# Changing a minibinder against a Neisseria DUF4440 protein

The target was a DUF4440 domain-containing protein from Neisseria: MKSALYTLLLSAVFIPLNVHAAPADDEALKQLATVFHNARATGNAKSFADAAYISPEYCTSTQSLEECRTSMAEYLALGWENPNDRWKKNFTVQRIEYGNKKNQAVIHTTTTSVNGQPLIVRWKAIKIDGKWLSDNLGVEVDDAP

The starting design was a 63-residue minibinder: MKAHKIFYAVKKKAPTADKETLEKMKKVVEEEKKNSDKKNLLDQDVYKAALKLIEETLEEKNQ

Folding the sequences together gives this model.
């Protein structure tokens, strides 16, 4: 009786694949967008760079991946020194658009600049080894209507 | 992509460049920024950083 109960509970814990296929990706992508939004809103360049996937084409031919990541943290720190280049902390994930490839997504968000301008921010994401990361080549910002 | 390479080049060359060369570098970065895609968030951050690095180096040479 107790052995069958433990076996059943153990099996239920380890077979959630059908339940988590879409909701787990949505949650991971919302969390990723939250990390990046908070990094920009607070000027934390390191947290942004640490969560980025950096494709080889983004780097120069002479940079290692880690040199390239360090360079990203450096220019973001310099570029974000002026608080007027940051965003307000509140933001909304409007929708997640999955690509034809299983490992690609675009996170559509809205936020506000510190000066009150409504913004649309589109974050490209890529899934590497089971983990969603920001694709460094695809962050676009538009003024919102 | 282009903007990131510009920052790397500025970072390497600015410490040993004279004032005339720094001013020329500044003009090049300003022109690239002017012609760039304003919607590309990372590129705009990179252009700002490159210009800031040049301007700080120029200020150091004026001390």
């Amino acid at each position: 009786m107790k052995s069958a109960l433990y076996t059943l509970l153990l099996s239920a814990v380890f077979i959630p694949l059908n339940v988590h296929a879409a909701p787990a990706d949505d949650e991971a992508l919302k969390q990723l967008a939250t990390v990046f939004h908070n990094a920009r809103a607070t000027g934390n360049a390191k947290s942004f760079a640490d969560a980025a996937y950096i494709s080889p084409e983004y780097c120069t031919s002479t940079q290692s991946l880690e040199e390239c990541r360090t360079s990203m943290a450096e220019y973001l720190a310099l570029g974000w020194e002026n608080p007027n280049d940051r965003w307000k902390k509140n933001f909304t994930v409007q929708r997640i658009e999955y690509g034809n490839k299983k490992n690609q997504a675009v996170i559509h968000t809205t936020t506000t600049s510190v000066n009150g301008q409504p913004l649309i921010v589109r974050w490209k994401a890529i899934k590497i080894d089971g983990k969603w990361l920001s694709d460094n080549l695809g962050v676009e910002v538009d003024d919102a209507p | 992509m282009k903007a990131h390479k510009i920052f790397y080049a500025v970072k390497k060359k600015a410490p040993t460049a004279d004032k005339e060369t720094l001013e020329k570098m500044k003009k090049v970065v300003e022109e690239e920024k002017k012609n760039s895609d304003k919607k590309n968030l990372l590129d705009q951050d990179v252009y700002k950083a490159a210009l800031k690095l040049i301007e700080e180096t120029l200020e150091e040479k004026n001390q």

All structures here were computed, so read every effect on binding as a prediction rather than a measurement.

The binder sat on the target mainly through helices 1 and 3. Its F7, V46 and A49 gathered around target Y75, while K39 and L41 made backbone hydrogen bonds to target V141 and V139. Charged side chains also lined the interface.

Each mutant was built on, and compared with, the best design so far, called the baseline. Changes were carried forward only where stated.

## 1. L41→A

What L41→A did, basically, was leave predicted binding about as it was. In helix 3, leucine had rested against target R40, W87, V139 and V141. Alanine kept only the V141 contact and the backbone hydrogen bond to V139, suggesting that the backbone mattered more than the side chain.

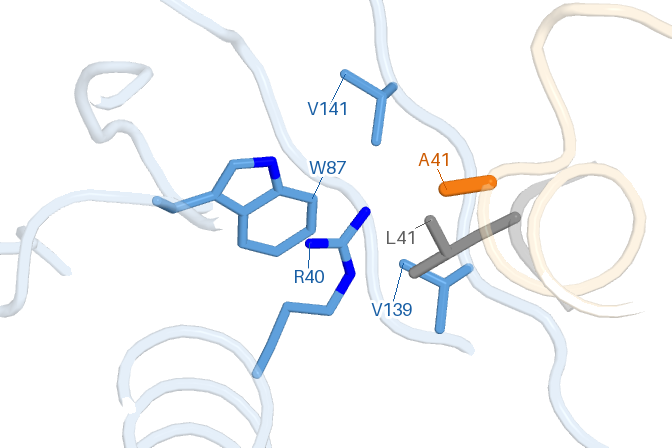
L41→A, with the old side chain gray, the new one orange, and target R40, W87, V139 and V141 blue. These views use one predicted model apiece and draw its polar contacts as dashes; the text goes by what most predictions agree on, which may be fewer bonds.

## 2. D45→N + K52→R

D45→N + K52→R in the binder was expected to lower affinity. On helix 3, D45 had formed a salt bridge with target R40 and a hydrogen bond with W80, while K52 had paired with target E81. The mutant could not be placed reliably. Arginine keeps its predecessor's charge and asparagine does not, making position 45 the likelier cause.

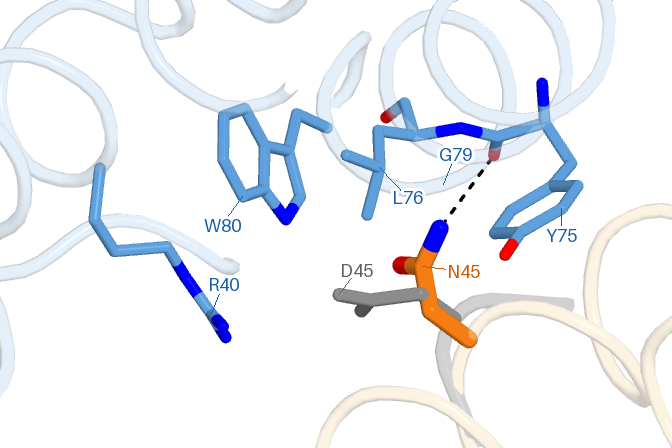
D45→N beside target R40, L76 and W80.

## 3. Y8→N + K48→D

Modelled binding under Y8→N + K48→D was impaired. Y8, on helix 1, had lain against target T60 and Q63, and K48, on helix 3, had paired with target D85. The new arrangement was uncertain, but lost ring packing or an acid facing another acid could have contributed.

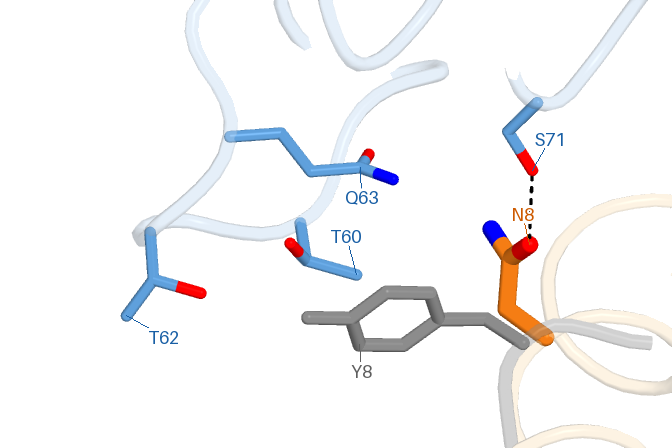
Y8→N near target T60, T62 and Q63.

## 4. M1→R + D45→F

The effect of M1→R + D45→F was to reduce predicted binding. The binder's terminal M1 had no steady partner, whereas phenylalanine at 45 could replace neither the salt bridge to target R40 nor the hydrogen bond to W80. That pointed toward position 45, though no dependable structure emerged.

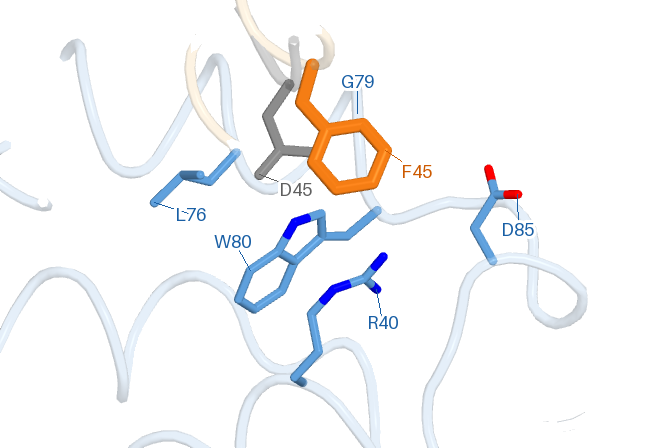
D45→F with target R40, W80 and D85.

## 5. K48→D + A49→T

K48→D + A49→T was expected to lower affinity sharply. Binder A49 had nestled against target Y75 and L78, where branched threonine may not fit, and aspartate again reversed the charge facing target D85. With the binder's placement unresolved, both explanations remained open.

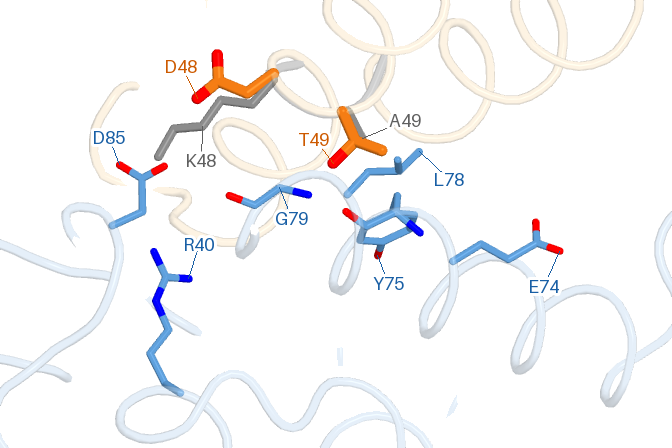
K48→D + A49→T laid onto the earlier design's pose, near target Y75, L78 and D85.

## 6. V46→Q + A49→F

Computed binding under V46→Q + A49→F was weakened. Both original helix 3 residues had touched target Y75. No trustworthy pose emerged, but glutamine may have been too polar for this greasy patch, or phenylalanine too bulky.

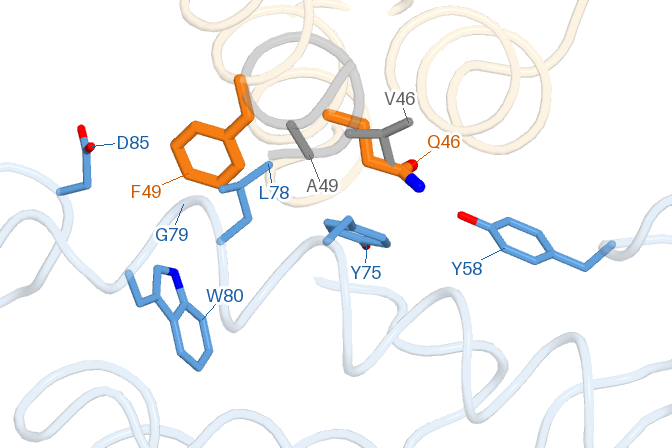
V46→Q + A49→F beside target Y58, Y75 and L78.

## 7. F7→L + Y8→F

What F7→L + Y8→F did was reduce predicted binding. On helix 1, F7 had covered target Y75 and L78, and Y8 had met target T60 and Q63. The mutant's contacts were uncertain, but even these conservative swaps removed potentially useful features: a flat ring at 7 and a hydroxyl at 8.

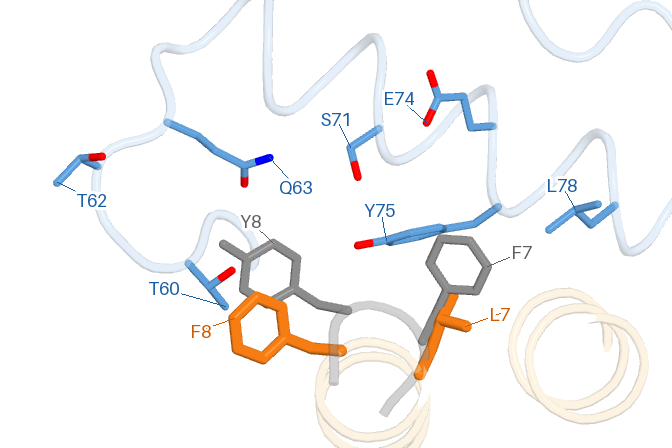
F7→L + Y8→F with target T60, Q63, Y75 and L78.

## 8. H4→E

H4→E in the binder was expected to leave affinity essentially intact. Histidine, on helix 1, had leaned on target Y58. Glutamate kept that contact and also reached target Y75, so an added contact did not guarantee a gain.

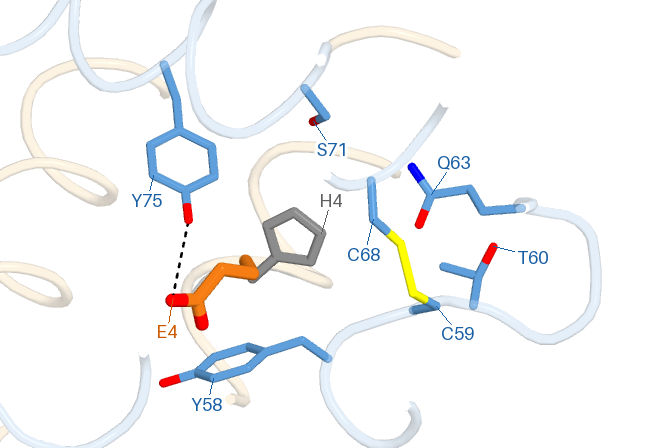
H4→E near target Y58, Q63 and Y75.

## 9. D45→L

Predicted binding under D45→L was impaired. Leucine branches like aspartate but offers no charge to target R40 and no side-chain acceptor to W80. Although the mutant had no reliable pose, this lone change tied the loss to position 45, probably to its polar interactions.

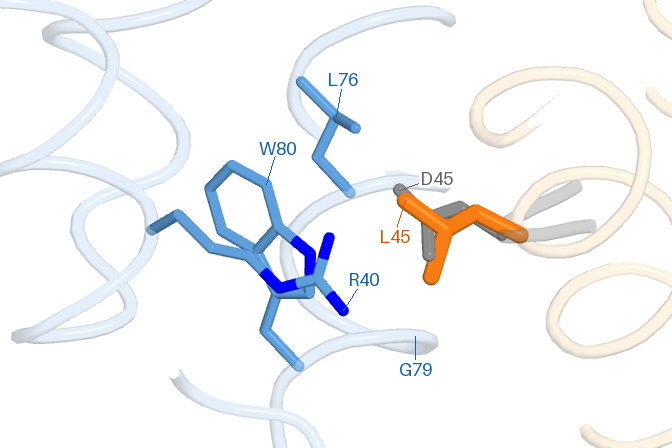
D45→L beside target R40, L76 and W80.

## 10. A49→D + K52→Y

A49→D + K52→Y greatly reduced modelled binding. Aspartate would bring a charge against target Y75 and L78, where shedding water would be costly, and tyrosine could not keep lysine's salt bridge to target E81. Both were inferences from the baseline, since the mutant's position was uncertain.

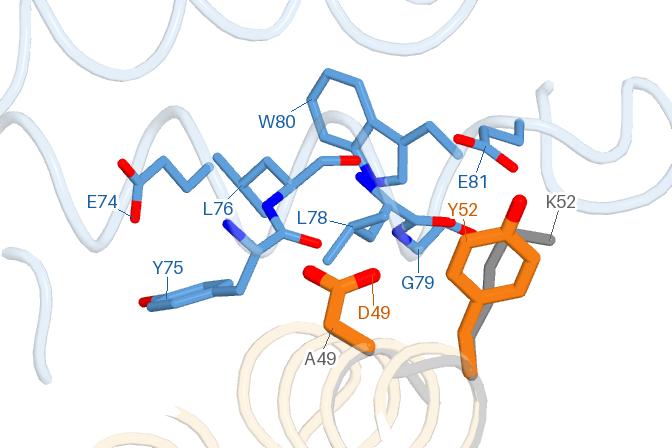
A49→D + K52→Y laid onto the earlier design's pose, near target Y75, L78 and E81.

## 11. K39→E + D45→N

K39→E + D45→N was expected to lower affinity severely. The binder's loop residue K39 had paired with target D142, which glutamate would repel. No convincing pose emerged, but the drop exceeded that of mutant 2, which shared D45→N, suggesting an added cost from the charge reversal.

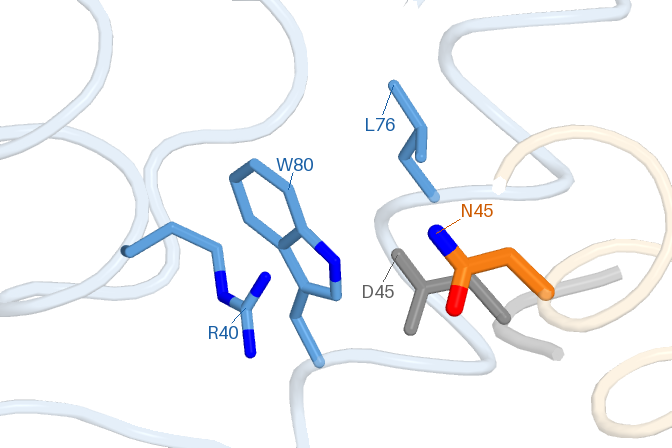
D45→N with target R40, L76 and W80.

## 12. E56→N

Predicted binding under E56→N was greatly improved, and this mutant became the baseline. On helix 3, E56 had held a negative charge close to target E81. Asparagine only grazed target L78, and binder K52 lost its contact with that leucine, so the gain probably came from relieved repulsion rather than better packing.

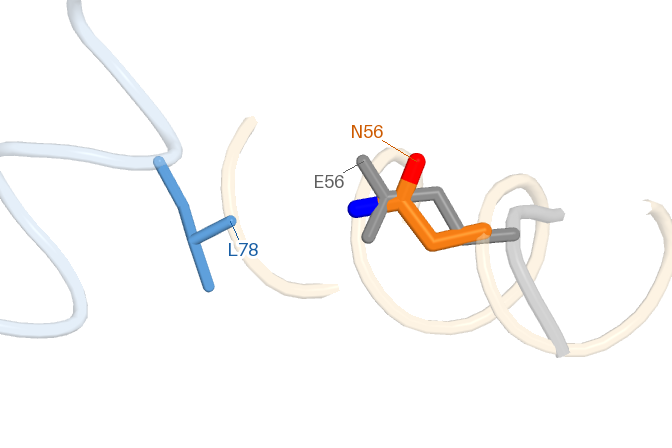
E56→N beside target L78.

## 13. K5→D + L42→Q

What K5→D + L42→Q did, basically, was reduce computed binding. Position 42, on helix 3, kept its baseline contact with target N136 and gained a hydrogen bond to Y75, while binder H4 lost its own bond to that tyrosine. On helix 1, K5 had lacked a steady partner, and aspartate merely brushed target T60. These contacts did not clearly explain the decline.

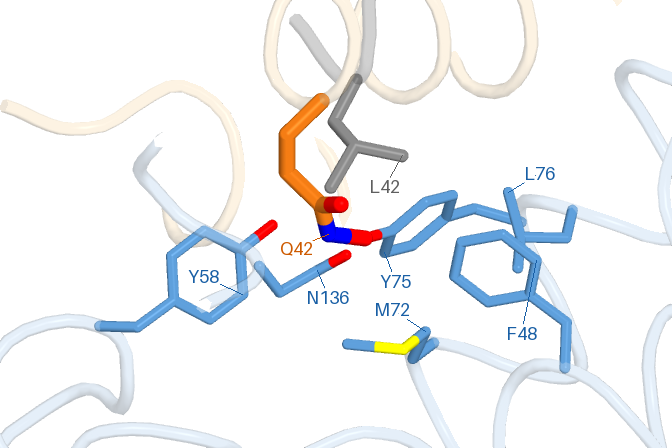
L42→Q among target Y58, Y75 and N136.

## 14. L42→Q + A49→G

L42→Q + A49→G was expected to raise affinity, and both changes entered the baseline. This time glutamine lay against target Y58 as well as N136 and hydrogen-bonded to the L137 backbone. Glycine only skimmed target Y75, L78 and G79, while binder F7 and K11 gained contact with target E74. Removing alanine's methyl group may have let the helices settle differently, but neither change was tested alone.

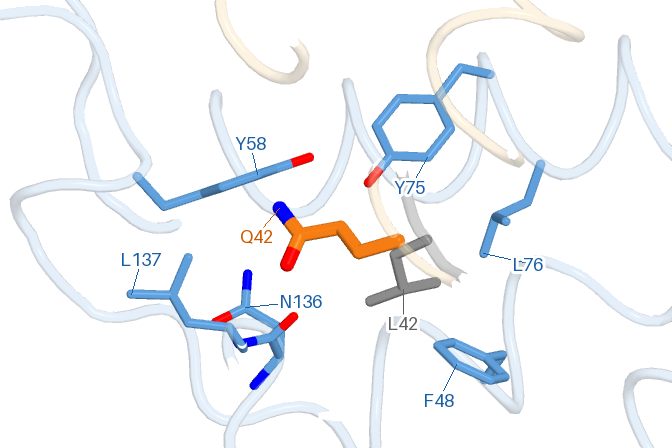
L42→Q near target Y58, N136 and L137.

## 15. Y8→M + Q42→N

Modelled binding under Y8→M + Q42→N was improved, and both changes were kept. Methionine retained contact with target Q63 but gave up T60 and a hydrogen bond to T62. The shorter amide at 42 hydrogen-bonded to target Y58 and Y75, while binder N40 took over the bond to the target's L137 backbone. This network may explain the gain, though methionine's share could not be separated.

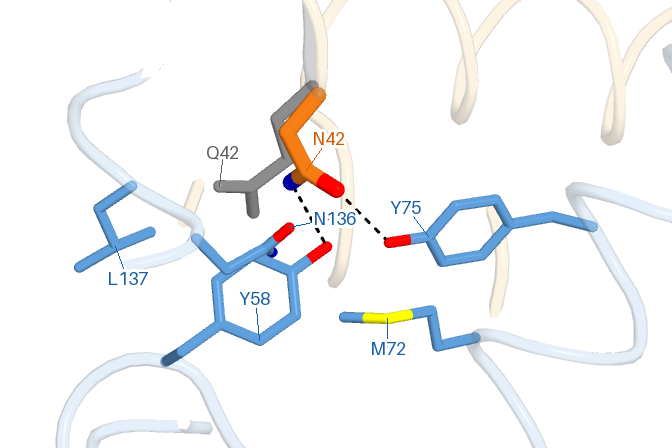
Q42→N among target Y58, Y75 and L137.

## 16. K11→M

The effect of K11→M was to reduce predicted binding, so the baseline stood. Lysine, on helix 1, had formed a salt bridge with target E74. Methionine instead met target M72, with the binder sitting differently, suggesting that the charge pair had helped set its orientation.

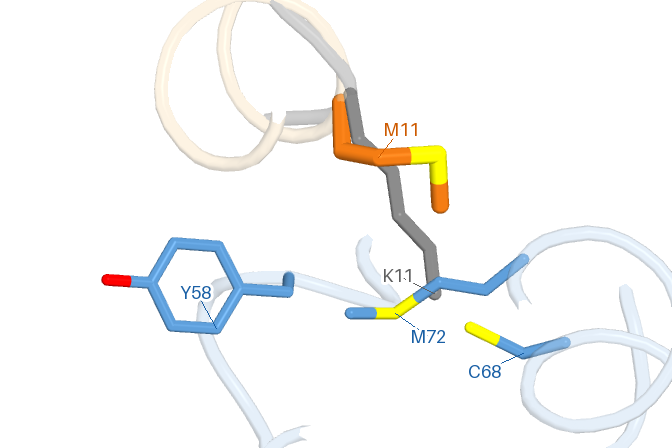
K11→M, with the old binder laid onto the new pose, near target Y58, C68 and M72.

## What this target wants from a binder

The best design came from mutant 15 and was predicted to bind far better than the start, with a confidently modelled interface. It carried Y8→M + L42→N + A49→G + E56→N: MKAHKIFMAVKKKAPTADKETLEKMKKVVEEEKKNSDKKNLNDQDVYKGALKLIENTLEEKNQ

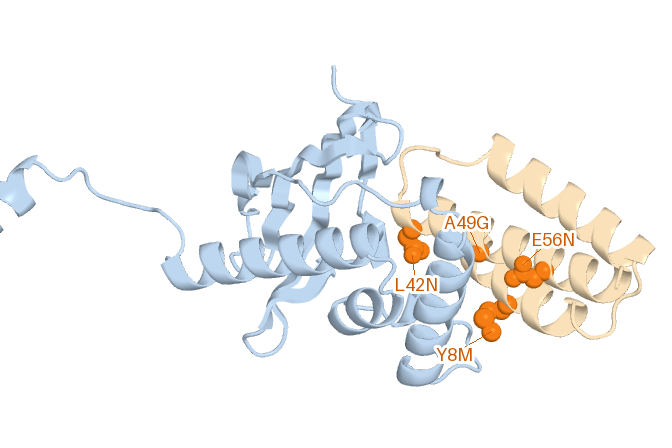
The final complex, with the target pale blue, the binder pale orange and side chains differing from the start as orange spheres.

The predictions favored a nonpolar patch against target Y75 and L78, with the binder supplying aromatic F7, compact V46 and a very small residue at 49. Beside it, they favored a short amide at binder 42, bonding to target Y58 and Y75. These preferences all came from paired changes, so they remain tentative.

Around that patch they favored complementary charges: binder D45 against target R40, and binder K11, K39 and K48 against target E74, D142 and D85, respectively. Single changes supported the aspartate at 45, the lysine at 11 and, most strongly, neutral asparagine at 56, which ended up hydrogen-bonded to target E81. Binder positions 4 and 41 tolerated the replacements tried, with 41 keeping its backbone hydrogen bond.

By these predictions, a binder should avoid bulk or charge at 49, an uncharged residue at 45, and acids facing the target's own acidic side chains.